Antibody design against a Rieske domain-containing protein

The target was a Rieske domain-containing protein from the Bacteroidota/Chlorobiota group.

Target sequence: MSDFFHFPKKKINGTEYWEILDRDKLSEKKGVRVVLGDDFEYQIAVFLVNGKTYAVSNICPHRHQEKIFEGFIRENDKVMCPLHGWTYFLATGENTNPNQGVGSIQTFNLIELEGKIYLEKPEIKIPKWRNI

Starting antibody Fv, numbered sequentially along each chain: VH: DVQLQESGPSLVKPSQTLSLTCSVTGDSISEEEWSWIRKFPGNRLEYMGYVDMDGNAEYNPSLKSRISITRDTSKNQYYLDLNSVTTEDTATYYCANDLLAYWGQGTLVTVSA VL: DIVLTQSPATLSVTPGNSVSLSCRASQSVGQHLHWYQQKSHESPRLLIKYVRTRISGIPSRFRGRGRGTRFRLSINSVETEDFGMYFCQQSGETIDTFGGGTKLEIK

Modelled complex:
């Protein structure tokens, strides 16, 4: 059974965080793909935008392609998937056109400590009809 | 749980349009992508196309001139229209969700004079 | 279109023995390769998504592996309920395609 990979861990106020990335691997508006485990859905895209870091699922809800890390940052608050142009707010994961159904993208919490990026222990959400 | 059910005619004459309905229960079709697949005699499966969350469709290039996949979110249904059928379109037609994890029971459509 | 070639077309096996089914893609599909079982008079059943991830309820004797253009489905200690057709399917950047299938039958 696939599980998450083992990461160096930190506990902060009872919350477990995983050390996933050196801060110096991030460049402004350039996504970094981080694989969290063997399950295809266990991957995130990390962005640095105006000094703030964001983590979202690397899998675009539209057609489920693992391309969000190659996405284009728009207006300093959105990422656009490079394949079909579907665009999501980095802070909330909401699709920028909510009238078309939803396809929102999961977001995750990061902290930066001592030159490292830590990910709050994630719970990867899978739509009900795919989680048989 | 999500369930899918195909409905439509079991016999269609050559040159006519084959029209099928997929009725979805257990979730809203506006939140996912929905596919049509067919299985020919001889156990060959063909992916026909899908309709996405925006209501836009993409089709198998071999069918693009004859196929239309549409949806009606108020009825929670999506549709297959295949124009100008021939006996080679005789197949069992399935509707299925994203990733093809949930399938309908399939409906056999025979194209015969 | 990405062509998926499955081999062998038919595989005869005595229950209790193990088998390996092959799927080769004409170009890379990354991890977008999935496996289905279809028994007579039933709809296809998704067994494994994204190369190696078993769907809930699929026995651990089913294992997927591979990358890029070459993939395999292994069934360890085949049971009588495992006989039927097996298909691979890709959902890469192009329109989805299926392999021609492997019939798993009792020897």
């Amino acid at each position: 059974m696939s599980d998450f990979f083992h990461f160096p861990k930190k506990k902060i106020n009872g919350t477990e965080y995983w050390e996933i990335l050196d801060r110096d691997k991030l460049s402004e508006k350039k996504g970094v793909r981080v694989v969290l485990g063997d399950d295809f859905e266990y991957q995130i895209a990390v962005f640095l935008v105006n000094g703030k870091t964001y983590a979202v699922s690397n899998i675009c809800p539209h057609r489920h392609q693992e391309k969000i890390f190659e996405g284009f940052i728009r207006e300093n608050d959105k990422v656009m998937c490079p394949l079909h142009g579907w665009t999501y707010f980095l802070a909330t994961g909401e699709n920028t056109n909510p009238n078309q159904g939803v396809g929102s993208i999961q977001t995750f919490n990061l902290i930066e400590l001592e030159g490292k990026i830590y990910l709050e222990k994630p719970e990867i959400k899978i739509p009900k009809w795919r989680n048989i | 749980d999500v369930q899918l059910q195909e409905s439509g005619p079991s016999l269609v004459k050559p040159s006519q349009t084959l029209s099928l309905t997929c009725s979805v229960t257990g979730d809203s079709i506006s939140e996912e992508e929905w596919s049509w697949i067919r299985k020919f005699p001889g156990n060959r499966l063909e992916y026909m196309g899908y309709v996405d969350m925006d209501g836009n469709a993409e089709y198998n290039p071999s069918l693009k001139s004859r196929i239309s996949i549409t949806r009606d979110t108020s009825k929670n249904q999506y549709y297959l229209d295949l124009n100008s059928v021939t006996t080679e379109d005789t197949a069992t037609y399935y509707c299925a969700n994203d990733l093809l994890a949930y399938w309908g029971q399939g409906t056999l459509v025979t194209v015969s004079a | 279109d990405i062509v998926l070639t499955q081999s062998p077309a038919t595989l005869s096996v005595t229950p209790g023995n193990s088998v390996s089914l092959s799927c080769r893609a004409s170009q890379s599909v990354g991890q977008h390769l999935h496996w289905y079982q279809q028994k007579s008079h039933e709809s296809p059943r998704l067994l494994i998504k994204y190369v190696r991830t078993r769907i809930s309820g699929i026995p651990s004797r089913f294992r997927g592996r591979g990358r890029g253009t070459r993939f395999r489905l292994s069934i360890n200690s085949v049971e009588t309920e495992d006989f039927g057709m097996y298909f691979c399917q890709q959902s890469g950047e192009t329109i989805d395609t299926f392999g021609g299938g492997t019939k798993l039958e009792i020897k």

All structures and effects on binding reported here came from computation, not from experiment.

Variant 1. Heavy E32Y+L99F enlarged two residues of the starting design: E32 in CDR-H1, which lay against target W129, and L99 in CDR-H3, which touched target R130. The pair was predicted to destabilize the complex and was dropped. No reliable binding geometry emerged. Either new ring may have been too bulky for its site.

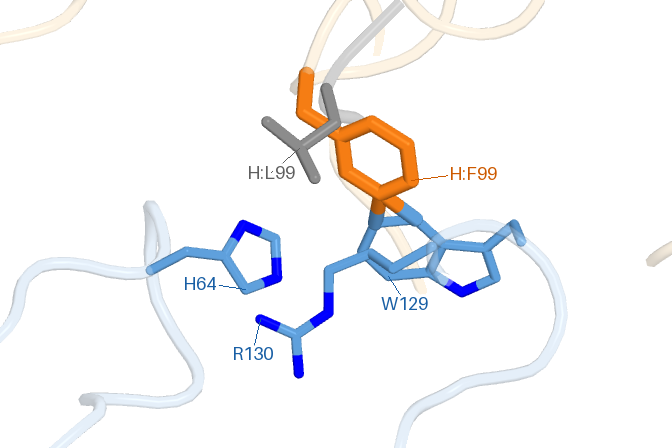
Heavy L99F near target H64, W129 and R130, with the old side chain gray, the new one orange and target residues blue. Only one of the repeated predictions is pictured each time, with dashes for its possible hydrogen bonds; the discussion ignores those that don't recur across predictions.

Variant 2. Light Y50I replaced a CDR-L2 tyrosine that packed against target F40. A large destabilization was predicted, and the tyrosine stayed. The variant could not be placed with confidence, but branched isoleucine was probably a poor substitute for a flat ring against phenylalanine.

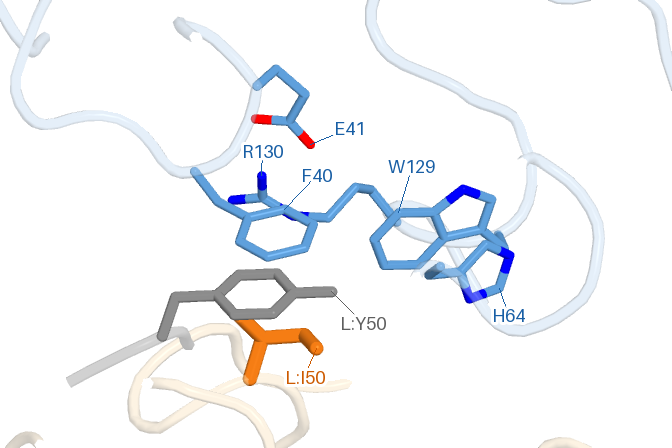
Light Y50I near target F40, E41 and W129.

Variant 3. Heavy Y50L+M53N altered CDR-H2, where Y50 rested on target R63 and M53 on target H62 and W86. Together they were predicted to destabilize the complex and were discarded. The binding mode was uncertain. Leucine cannot offer arginine an aromatic face, a plausible cost, though asparagine may also have contributed.

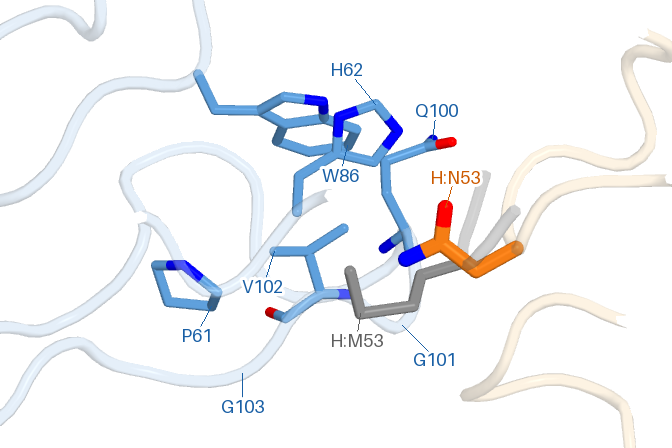
Heavy M53N near target H62, W86, G101 and V102.

Variant 4. Light H32T shortened a CDR-L1 residue that packed on target F40 and Q65 and hydrogen-bonded to target E66. This was predicted to destabilize the complex severely, so histidine remained. No dependable model resulted. Threonine probably lacked the reach to serve all three partners.

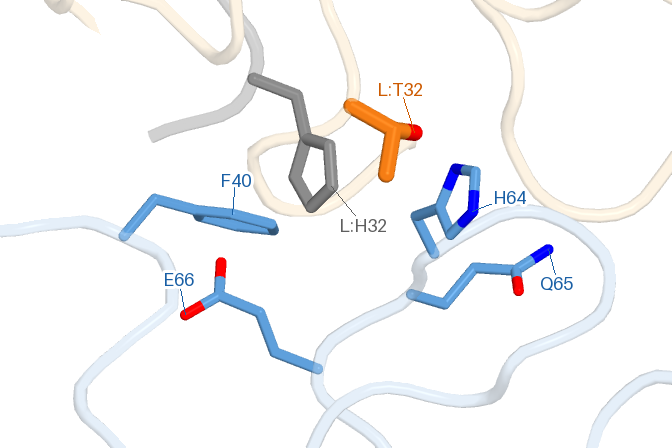
Light H32T near target F40, Q65 and E66.

Variant 5. Light R52E+S91N changed R52 in CDR-L2, which grazed target D38, and S91 in CDR-L3, whose backbone hydrogen-bonded to target Q65. The prediction was a much less stable complex, and neither was kept. The orientation was unresolved. Glutamate may have repelled target D38, or asparagine may have crowded a site suited to serine.

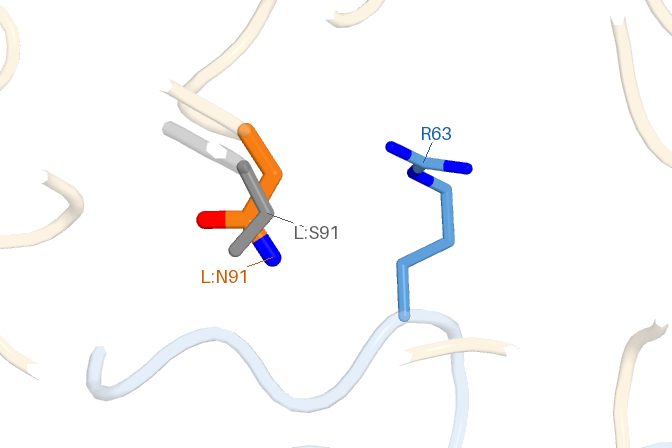
Light S91N near target R63.

Variant 6. Heavy E33D+N97H changed E33 in CDR-H1, which hydrogen-bonded to target H62 and both packed and formed a salt bridge with target R63, and N97 in CDR-H3, which only brushed target W129. Predicted stability fell, and the starting design remained the best so far. With no trustworthy structure, the shorter reach of aspartate could not be separated from the added bulk of histidine.

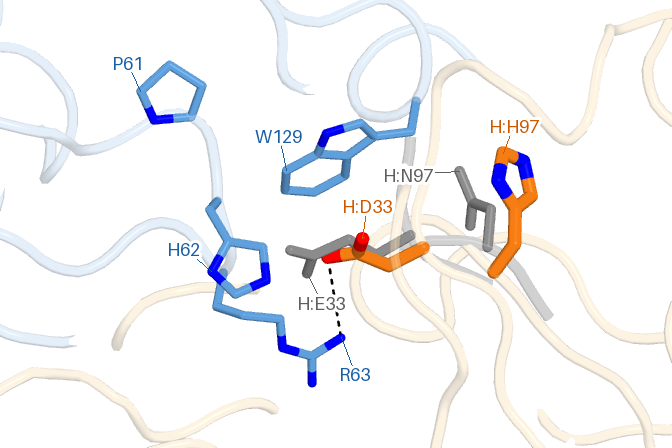
Heavy E33D+N97H near target H62, R63 and W129.

Variant 7. Heavy E31R reversed the charge of a CDR-H1 residue with no consistent target contact. It was predicted to stabilize the complex and became the best design so far. The arginine merely skimmed target G101, too little to explain the gain. Removing one of three consecutive glutamates may have improved the loop's electrostatics.

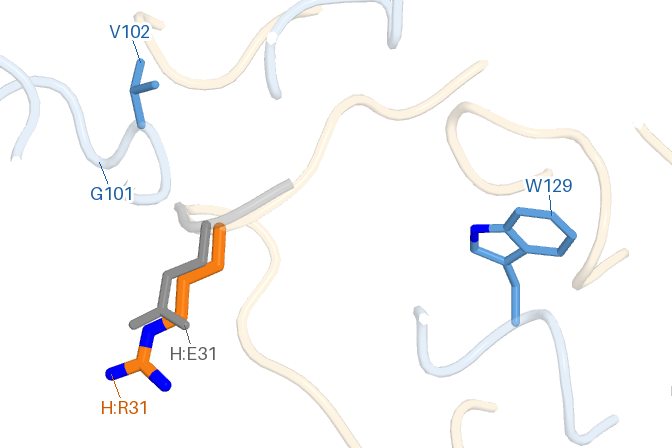
Heavy E31R near target G101, V102 and W129.

Variant 8. Heavy D98E + light Q31S changed D98 in CDR-H3, which hydrogen-bonded to target H64, and Q31 in CDR-L1, which packed on target F40. The combination was predicted to destabilize the complex and was set aside. Heavy E98 instead formed a salt bridge with target R63, while light S31 hardly reached F40. The new charge pair apparently did not repay the lost hydrogen bond and packing.

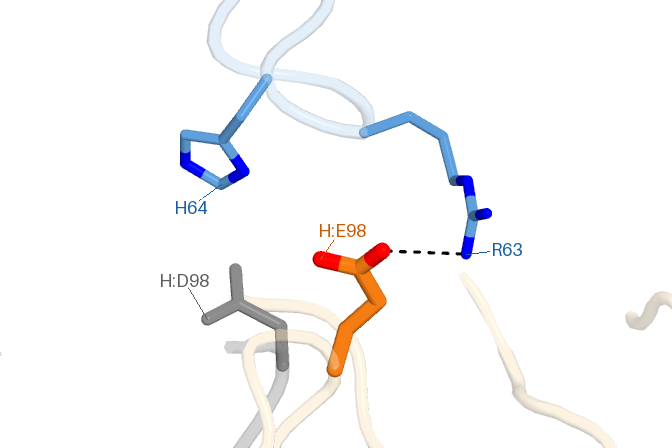
Heavy D98E near target R63 and H64.

Variant 9. Heavy M53Q+L99Q put glutamine at two hydrophobic positions. In the best design so far, M53 lay against target G101 and V102, and L99 against target H64 and W129. A large stabilization was predicted, and both were carried forward. Q53 packed on target W86, while Q99 kept leucine's partners. Heavy R31, heavy E33 and light T53 gained packing on target V102, H62 and W129, respectively. Glutamine can pack while presenting a polar tip, which may have suited these partly polar surroundings, but neither substitution was tested alone.

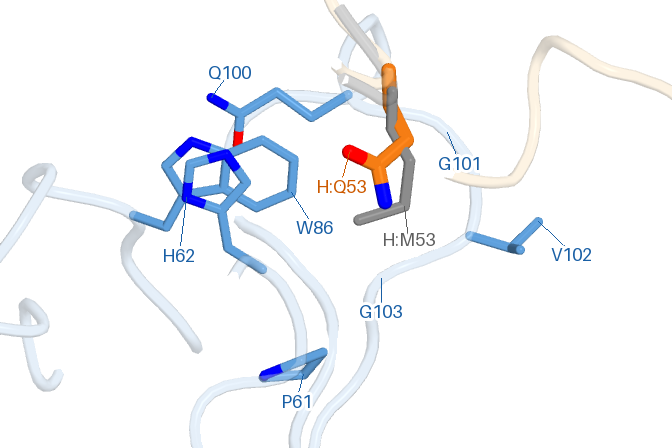
Heavy M53Q near target H62, W86, G101 and V102.

Variant 10. Heavy Y50P+Y102P replaced the tyrosines touching target R63 and, from CDR-H3, target I132. The complex was predicted to be strongly destabilized, and the prolines were rejected. No convincing arrangement was found. Proline removes a backbone hydrogen-bond donor and restricts the chain, so local distortion may have compounded the loss of the ring against R63.

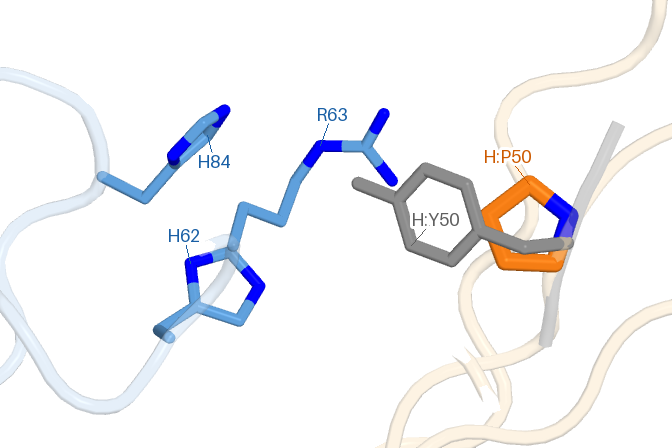
Heavy Y50P near target H62, R63 and H84.

Variant 11. Heavy D54A+Y102V trimmed D54 in CDR-H2, which packed on and hydrogen-bonded to target Q100, and Y102, still against target I132. These substitutions were predicted to stabilize the complex and joined the best design so far. A54 settled on target W86, and heavy V102 kept the I132 contact. Heavy E33 traded its contacts with target H62 for packing on target R63 and a hydrogen bond to that residue's backbone. Small nonpolar side chains may have let the surfaces fit more closely, although their separate contributions were unknown.

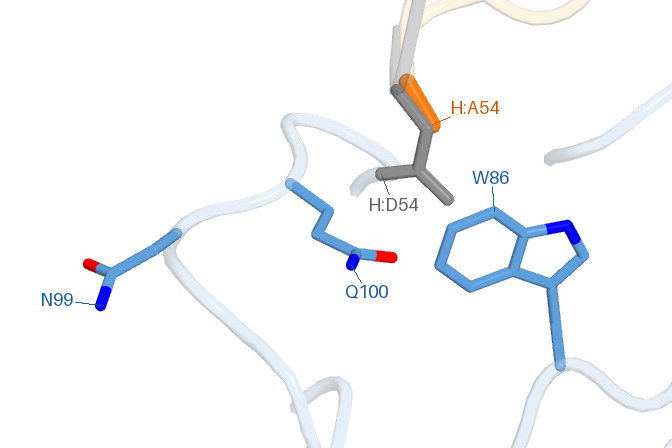
Heavy D54A near target W86, N99 and Q100.

Variant 12. Heavy V102L + light G92Y enlarged the valine touching target I132 and a CDR-L3 glycine whose backbone hydrogen-bonded to target Q65. Predicted stability dropped sharply, so neither was retained. Leucine still met I132, but light Y92 hydrogen-bonded to target K67 in place of Q65, and heavy D98 lost its packing on target H64. Glycine may have permitted a loop shape that tyrosine could not adopt.

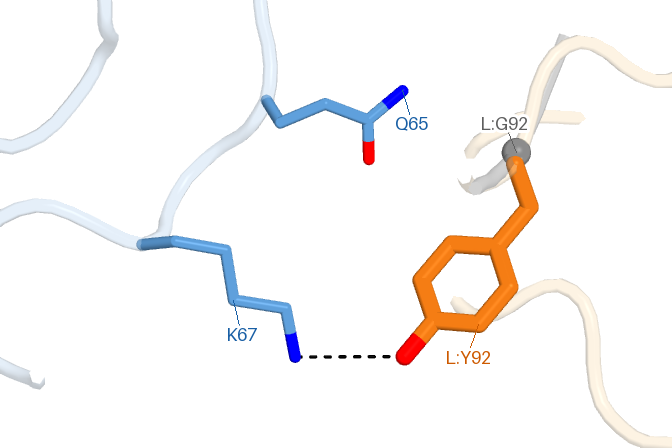
Light G92Y near target Q65 and K67.

Variant 13. Heavy E33D+Q53D changed E33, which held target R63 by a salt bridge, packing and a hydrogen bond, and Q53, now against target G101 and V102. Predicted stability was essentially unchanged, and the best design so far stood. D33 kept only the salt bridge. D53 packed on target W86 and V102 and hydrogen-bonded to the backbone of target V102 and G103. Gains at one position may have offset losses at the other.

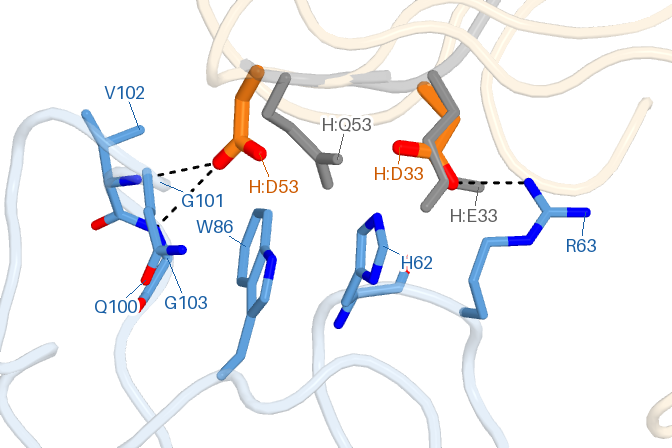
Heavy Q53D+E33D near target R63, W86, V102 and G103.

Variant 14. Heavy D98E + light S91K lengthened D98, which packed on and hydrogen-bonded to target H64, and S91, whose backbone bonded to target Q65. They were predicted to destabilize the complex greatly and were not adopted. Heavy E98 had no persistent contact. Light K91 kept the backbone bond but brought a positive charge close to target R63, and heavy E33 lost its hydrogen bond there. Repulsion and the lost H64 contact probably both contributed.

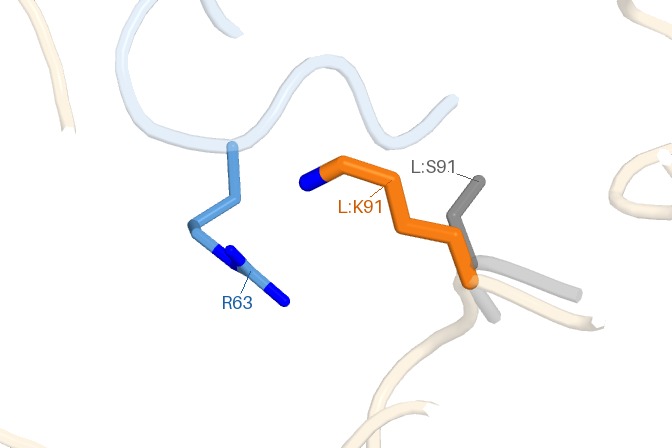
Light S91K near target R63.

Variant 15. Heavy R31S+V102L changed the arginine skimming target G101 and the valine against target I132. The pair was predicted to leave stability about the same and was not carried forward. Both new residues kept those contacts, though light S56 lost its packing on target N131. This suggested that arginine itself was dispensable at heavy 31, and that light G92Y was the likelier cause of the loss in variant 12.

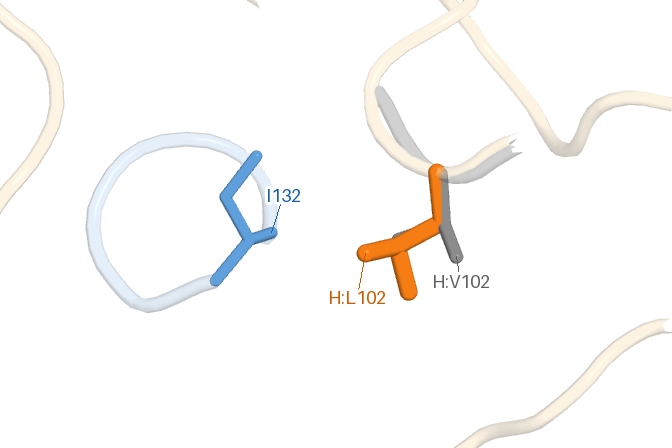
Heavy V102L near target I132.

The best design overall was variant 11, carrying heavy E31R+M53Q+D54A+L99Q+Y102V. It had a confidently modelled interface and was predicted to form a far more stable complex than the starting design.

Final sequence: VH: DVQLQESGPSLVKPSQTLSLTCSVTGDSISREEWSWIRKFPGNRLEYMGYVDQAGNAEYNPSLKSRISITRDTSKNQYYLDLNSVTTEDTATYYCANDQLAVWGQGTLVTVSA VL: DIVLTQSPATLSVTPGNSVSLSCRASQSVGQHLHWYQQKSHESPRLLIKYVRTRISGIPSRFRGRGRGTRFRLSINSVETEDFGMYFCQQSGETIDTFGGGTKLEIK

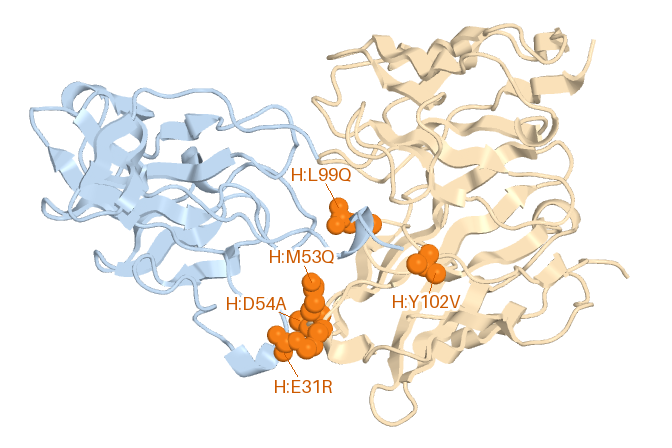
The final complex, with the target pale blue, the antibody pale orange and side chains that differ from the start as orange spheres.

The predictions favored a binder that surrounded the target loop from H62 to K67. Target R63 was met by acids at heavy E33 and light D96 and by the ring of heavy Y50. Heavy D52 and D98 hydrogen-bonded to target H62 and H64, small light S91 and G92 offered their backbones to target Q65, and light E93 paired with target K67. The clearest single-residue evidence supported rings at light Y50 and H32, both against target F40, with the histidine also bonding to target E66.

Around that core, the favored combinations had glutamine at heavy 53 and 99, alanine at heavy 54 against target W86, and valine or leucine at heavy 102 against target I132. The predictions argued against glutamate at heavy 31 and, on evidence from paired substitutions only, against lengthening heavy D98, enlarging light S91 or G92, replacing heavy Y50, and placing positive charge beside target R63.